Q: A lysine projects from a helix beside a largely hydrophobic patch on the target, a PTS EIIA type-2 domain-containing protein from Liquorilactobacillus. The binder is an antibody Fv, numbered sequentially along each chain.

The target is: MKKIILWEPSFTVLNKASLLEAITDYLVKHGLIKDQKEAIIAINKREILGSTLIAPNLAIPHLKSYAIREAALIFVKLQNTLTDWQKDSQVERFIFTIVPEKCPVADLKMLKYFYIKLADDKKMEIFSHGSQKEIQKIL

The starting design is: VH: EVQLVQSGAEVKKPGESLKISCKGSGYSFTYRNIGWVRQMPGKGLEWMGFIHPLDSNTNYAPSFQGQVTISADKSISTAYLQWSSLKASDTAMYYCARGPLKFLGGDLGSWGQGTLVTVSS VL: DIQMTQSPSSLSASVGDRVTITCRASQSIIFYLAWYQQKPGKAPKLLIYAADYLESGVPSRFSGSGSGTDFTLTISSLQPEDFATYYCQQSYDYTSTFGQGTKVEIK

Structure prediction before any mutation:
Amino acid sequence: MKKIILWEPSFTVLNKASLLEAITDYLVKHGLIKDQKEAIIAINKREILGSTLIAPNLAIPHLKSYAIREAALIFVKLQNTLTDWQKDSQVERFIFTIVPEKCPVADLKMLKYFYIKLADDKKMEIFSHGSQKEIQKIL
Amino acid sequence: EVQLVQSGAEVKKPGESLKISCKGSGYSFTYRNIGWVRQMPGKGLEWMGFIHPLDSNTNYAPSFQGQVTISADKSISTAYLQWSSLKASDTAMYYCARGPLKFLGGDLGSWGQGTLVTVSS
Amino acid sequence: DIQMTQSPSSLSASVGDRVTITCRASQSIIFYLAWYQQKPGKAPKLLIYAADYLESGVPSRFSGSGSGTDFTLTISSLQPEDFATYYCQQSYDYTSTFGQGTKVEIK
């Protein structure tokens, strides 16, 4: 499973739609997903089922799709907050979780470890408010 | 420290309404699910459902759908379990627990002390 | 709904015994399984989550194993404080479910 940190990346993000375009464009260019449009559709379909906010400023958008080539965790810290991710939200931190339909056993094990970290309140404090160095250490 | 403090024991008659509470502290209440678990006298644990306080997204186990209402008031960090018309078969211990993140799987690491509800003629 | 079946429903054991409790899911739950201990008059206590991850403060004599549909809780050397009822729980689906419980009694 690949682990990527995009700390205040240079792409212009004005809203949810432009964030999803920027992130999926990055993932296509780095060979992690096959189809940008299908990935955006799948993420939005998942968000309709219920909120992925796990802290005031942190969402964990995730999808499992045949359009995914490799499993990955992508931590994104935006320079500015988004106010349209969800009603009444101000979000600048994201952990995108992408998983192929047929996920290797090694990647499932790494995903298990990631879920363990999200159950830990101290790790959640770091994900929510920590520095890039702290995130890199625990991601 | 994460704490879930439930309202006190209740003695009710069939047909009466009831709303019991679960107040969370020591964590970000708004962004963690609260689950409800029933335990009838001498029986095992039964999952009733959960609520995500941020958006009030609620999920009920099939046998509890339409039988109870799960709600939350995030401004006071409190979740509720409510009956509009109690039955004698509702006699049980009711636990709240800081529930699973529905999309991540999860564990009930923090439990309330329980609320005993007795419904008898 | 994903049904969870525990075995046995009850067992008698002595202090120092190795105790094994199994839990079977009606479909694959990957590793989204937790184990709880409950003593009379008390709330359940989380022992193990993610199938084999020991909760903080839980003695190392407790261990979990399995993935997919078949899971095991093992107590390597039973202690007096371990006489309790044990439950498995899946959290793979939106609708979580518990096993029916296994009562561990003193012999």

How do the two meet?

A: All structures and binding effects here are computed, and none is measured. That lysine, target K112, forms a salt bridge with VL D52. Nearby VL aromatics cover target Y115 and I116, while VH Y31 lies along the target loop from L53 to P56. Each design is compared with the parent, the best so far, initially this starting Fv.

Q: What does VL D52E do in CDR-L2?

A: It comes out behind in the prediction and is dropped. Glutamate keeps the charge that pairs with target K112, but the variant cannot be placed reliably. The extra methylene may spoil the geometry of the salt bridge.

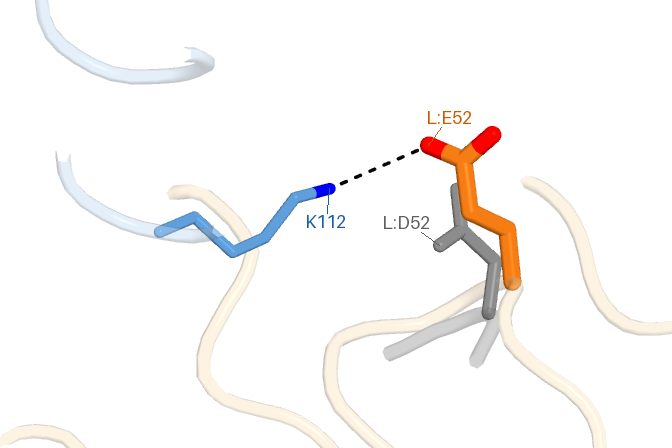
VL D52E beside target K112, with the old side chain gray, the new one orange and target residues blue. These views use one predicted model apiece and draw its polar contacts as dashes; the description keeps to bonds found in a majority of the models.

Q: And VL D52L?

A: That design is expected to be a much weaker binder, so aspartate stays. Leucine cannot form a salt bridge with target K112, and the binding mode is again uncertain. Taken with glutamate, this suggests that both charge and length matter.

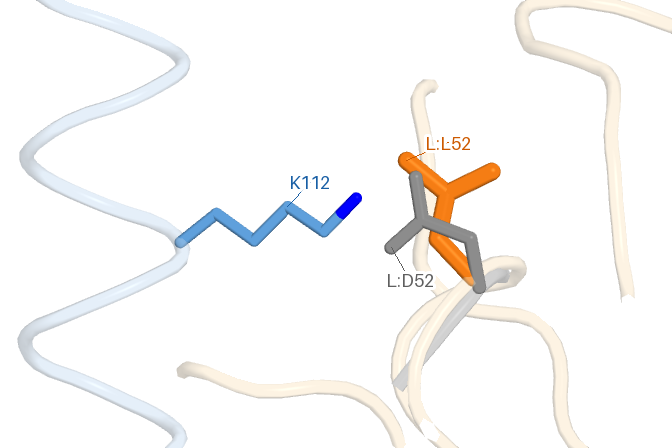
VL D52L laid onto the parent's pose, near target K112.

Q: How about VH R32L + VL Y32N, in CDR-H1 and CDR-L1?

A: The pair is far inferior by the score and is discarded. In the parent, VH R32 has no consistent target contact, while VL Y32 rests against target Y115. The variant loses a charge and an aromatic ring, but with no dependable pose, neither substitution can be singled out.

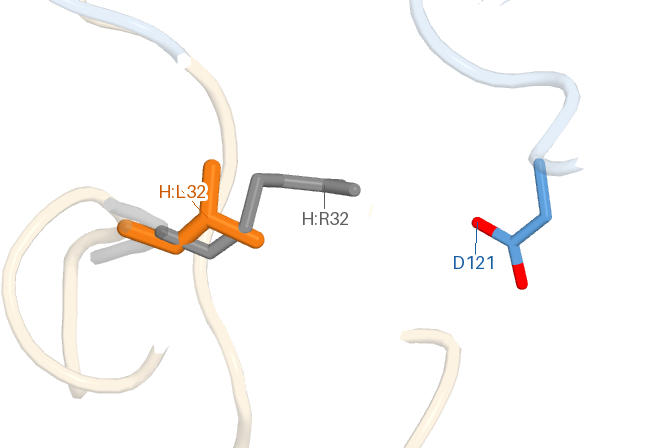
VH R32L, shown with target D121.

Q: What happens with VH Y31F in CDR-H1?

A: It is predicted to be harmless but no improvement, so tyrosine remains. Phenylalanine covers the same target residues, L53, I54, A55 and P56, suggesting that the ring does the work and the hydroxyl adds little. Elsewhere, VH L104 loses contact with target Y115.

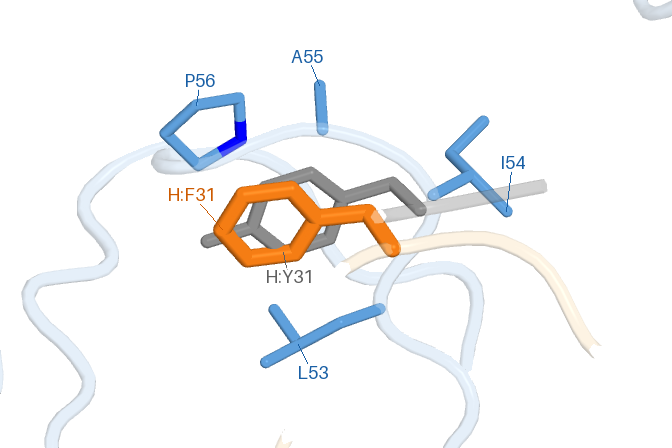
VH Y31F with target L53, I54, A55 and P56.

Q: What of VH P100L in CDR-H3?

A: This comes out ahead in the prediction and becomes the parent. Proline makes no lasting contact, whereas leucine reaches target A119. Alanine's small side chain leaves room on the helix surface, and leucine probably helps by covering that nonpolar spot.

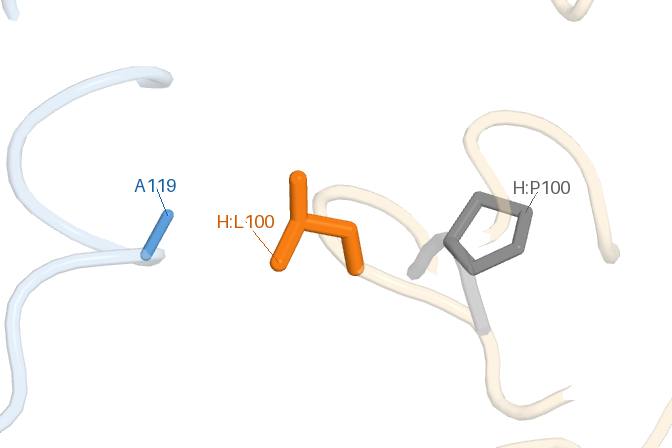
VH P100L beside target A119.

Q: And VH F103P, in the same loop?

A: It is expected to be a stronger binder and is carried forward. Phenylalanine touches target T52, I54, I60 and H62, while proline keeps only I60 and H62. The contacts alone do not explain the gain, though proline may hold the loop in a suitable shape.

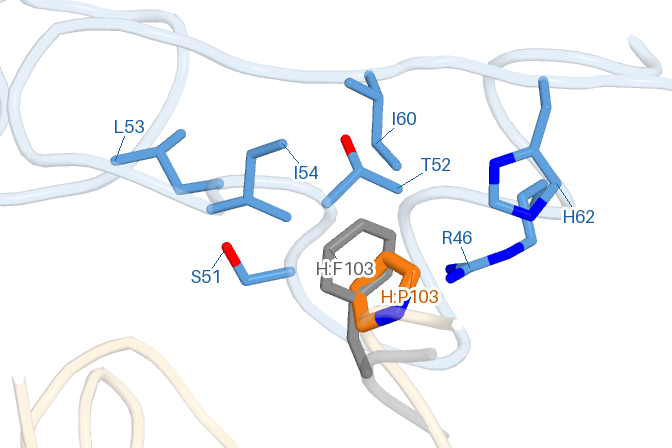
VH F103P among target R46, S51, T52, L53, I54, I60 and H62.

Q: How does VL A50E fare in CDR-L2?

A: The prediction puts it far behind, and alanine stays. Alanine nestles against target K112 and I116, but glutamate retains only K112. VH L101 also trades target Y115 for I54, L118 and M124. Despite the nearby lysine, a larger, charged side chain seems to suit this close, partly hydrophobic spot poorly.

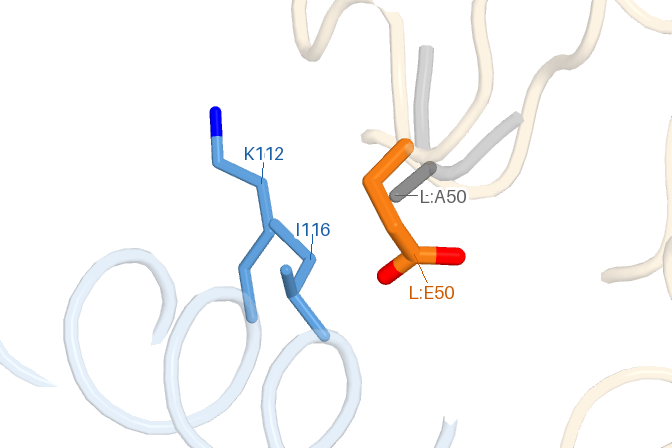
VL A50E with target K112 and I116.

Q: What about VH S28D + VH L101A, in CDR-H1 and CDR-H3?

A: Together they are superior by the score, and both enter the parent. S28 has no regular contact, while aspartate grazes target P56. L101 leans on target Y115, while alanine only brushes L118 and A119. VH K102 gains a hydrogen bond to the backbone of target S51. Less bulk may let CDR-H3 settle differently, but neither substitution is tested alone.

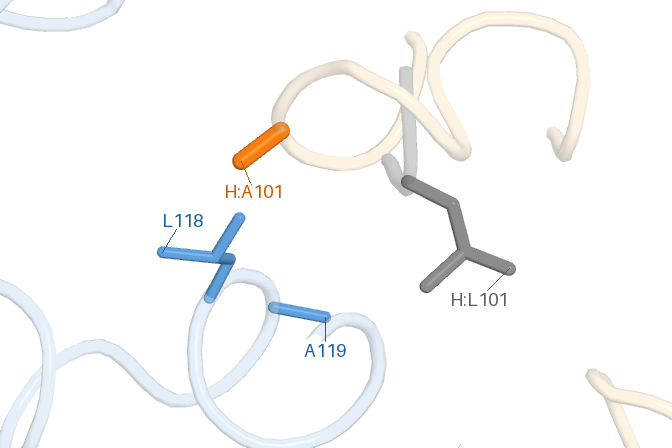
VH L101A near target L118 and A119, with the old binder laid onto the new pose.

Q: What does VH R32K do?

A: By the score it is about level, so arginine is retained. In this parent, R32 forms a salt bridge with target D121, whereas lysine merely skims L118. That particular bridge therefore looks dispensable. Positive charge may still matter, since the earlier design with leucine here is predicted to be much weaker, although it also alters VL.

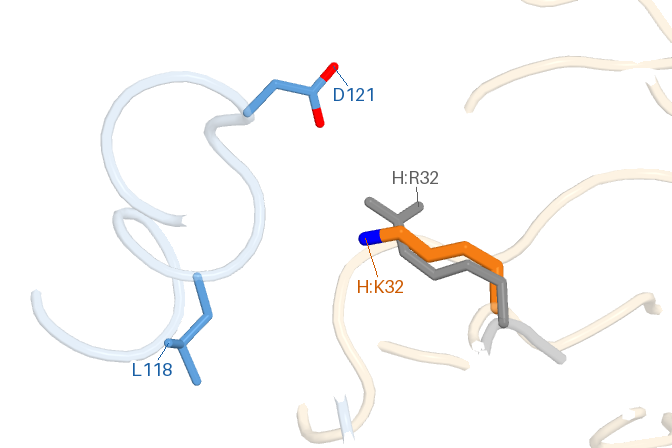
VH R32K with target L118 and D121.

Q: And VH L100M?

A: Methionine is predicted to be harmful, and leucine stays. Firm contact with target A119 fades to a light touch. Compared with both proline and the flexible methionine, branched leucine appears to fit this surface better.

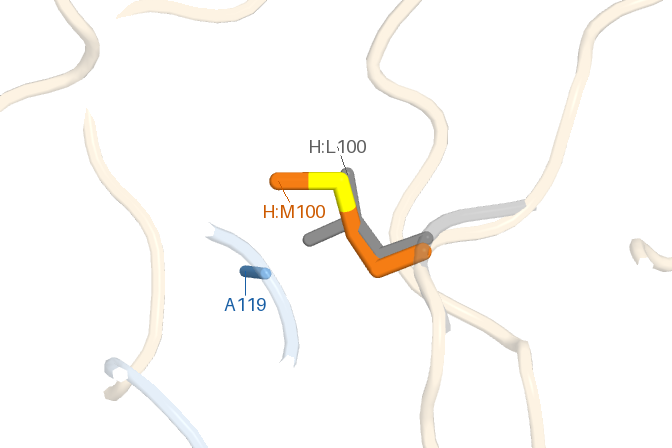
VH L100M beside target A119.

Q: How does VH K102H turn out in CDR-H3?

A: A much weaker binder is expected, so lysine is kept. Histidine lies against target Y115 and gives up the hydrogen bond to the S51 backbone. The salt bridge from VH R32 to target D121 and the contact of VH L104 with Y115 also disappear, although VH P103 gains target H62. The shorter ring probably cannot replace lysine's reach and unsettles its neighbours.

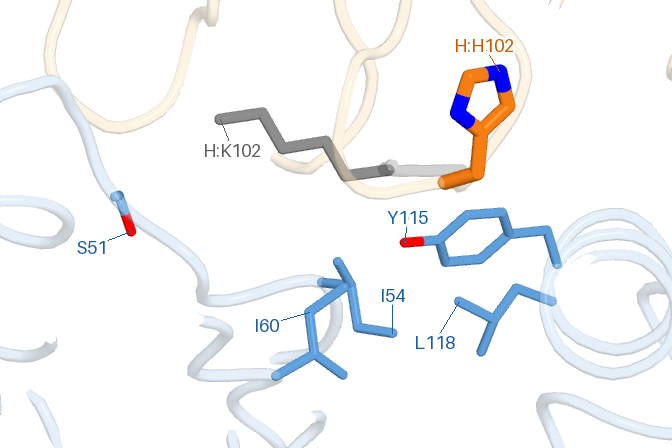
VH K102H among target S51, I54, I60, Y115 and L118.

Q: What about VH H52Y in CDR-H2?

A: Tyrosine is predicted to be helpful and joins the parent. Histidine only grazes target S51 and L53, whereas tyrosine presses against S51 and hydrogen-bonds to the L53 backbone. VH K102 also gains contact with target I54. The longer aromatic side chain seems well suited to a loop offering both surface to cover and exposed backbone.

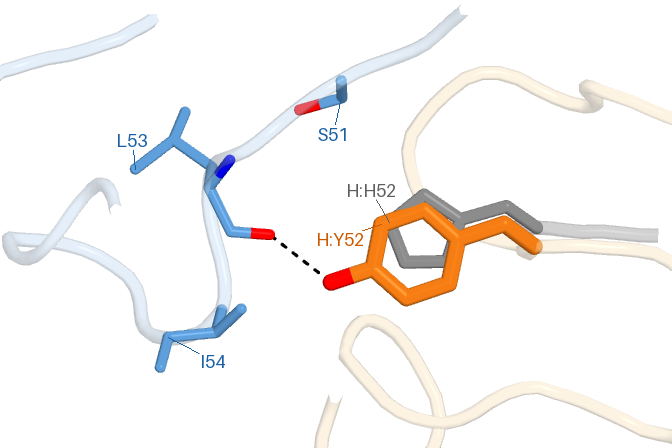
VH H52Y with target S51, L53 and I54.

Q: And VL Y32N + VL Y94K, in CDR-L1 and CDR-L3?

A: The prediction is essentially unchanged, and neither is adopted. Y32 touches target Y115 only lightly in this parent, and asparagine makes no sustained contact. Neither residue at VL 94 engages the target steadily, and VH Y52 loses its contact with target S51. Tolerance of Y32N here hints that VH R32L drives the earlier pair's loss, but the parent and the accompanying substitution both differ.

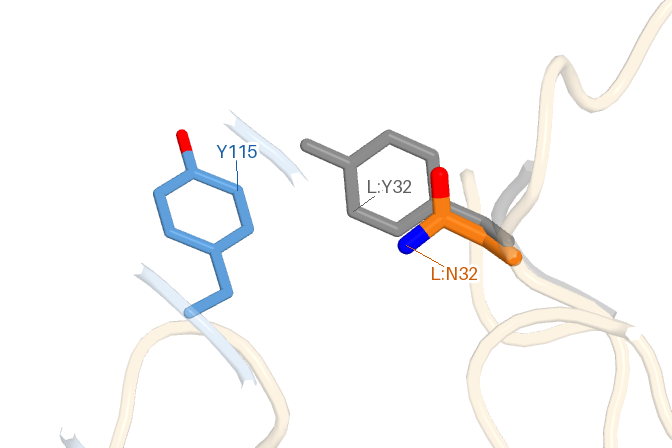
VL Y32N near target Y115.

Q: What happens with VH D28N + VL Y53A?

A: This design is inferior by the score and is set aside. Asparagine loses aspartate's faint contact with target P56, and alanine hardly reaches target I116, which the CDR-L2 tyrosine covers. The pose shifts: VH Y31 leaves target L53, I54 and P56 to touch M124 and hydrogen-bond to E125, while VH T30 meets P56. Losing the ring over I116 is a plausible cause, but the two effects cannot be separated.

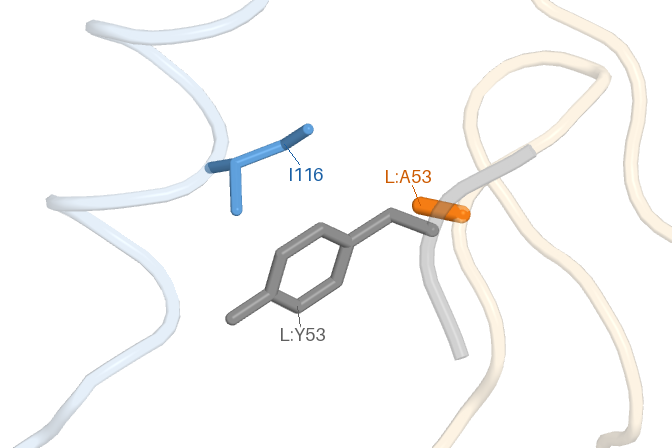
VL Y53A beside target I116.

Q: Which design is best overall?

A: It is the one carrying VH S28D + H52Y + P100L + L101A + F103P, with VL unchanged. It is expected to be a far stronger binder than the starting design, and its interface is modelled with confidence.

Its sequence is: VH: EVQLVQSGAEVKKPGESLKISCKGSGYDFTYRNIGWVRQMPGKGLEWMGFIYPLDSNTNYAPSFQGQVTISADKSISTAYLQWSSLKASDTAMYYCARGLAKPLGGDLGSWGQGTLVTVSS VL: DIQMTQSPSSLSASVGDRVTITCRASQSIIFYLAWYQQKPGKAPKLLIYAADYLESGVPSRFSGSGSGTDFTLTISSLQPEDFATYYCQQSYDYTSTFGQGTKVEIK

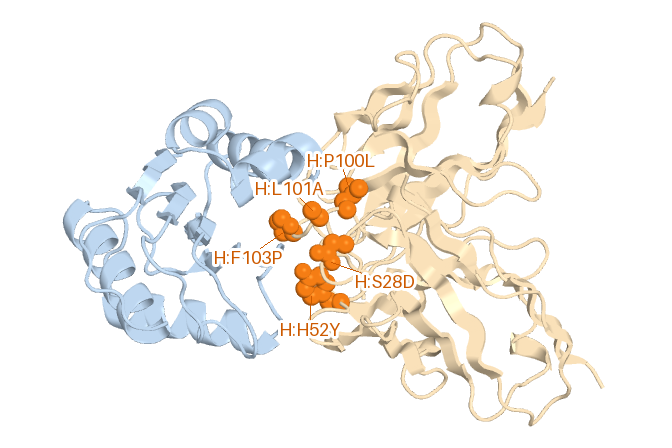
The whole final complex, with the target pale blue, the binder pale orange and side chains that differ from the start as orange spheres.

Q: What does this target want from a binder?

A: At the target's helical face, the predictions favor a short acid at VL 52 for K112, a small residue at VL 50, and leucine at VH 100 over A119. The best model also keeps VL F31 and VH L104 against Y115, and VL Y53 against I116.

Along the target loop from L49 to P56, they favor an aromatic ring at VH 31 and side chains that hydrogen-bond to backbone: VH Y52 and K102, supported by D55 and N57. In CDR-H3, proline is preferred to phenylalanine at VH 103, beside target I60. Alanine at VH 101 is favored jointly with aspartate at VH 28, and either arginine or lysine serves at VH 32.

The predictions argue against lengthening or neutralizing VL D52, putting glutamate at VL 50, and using methionine at VH 100 or histidine at VH 102. Stripping the charge from VH 32 or the ring from VL 53 also looks risky, though that evidence comes only from paired substitutions.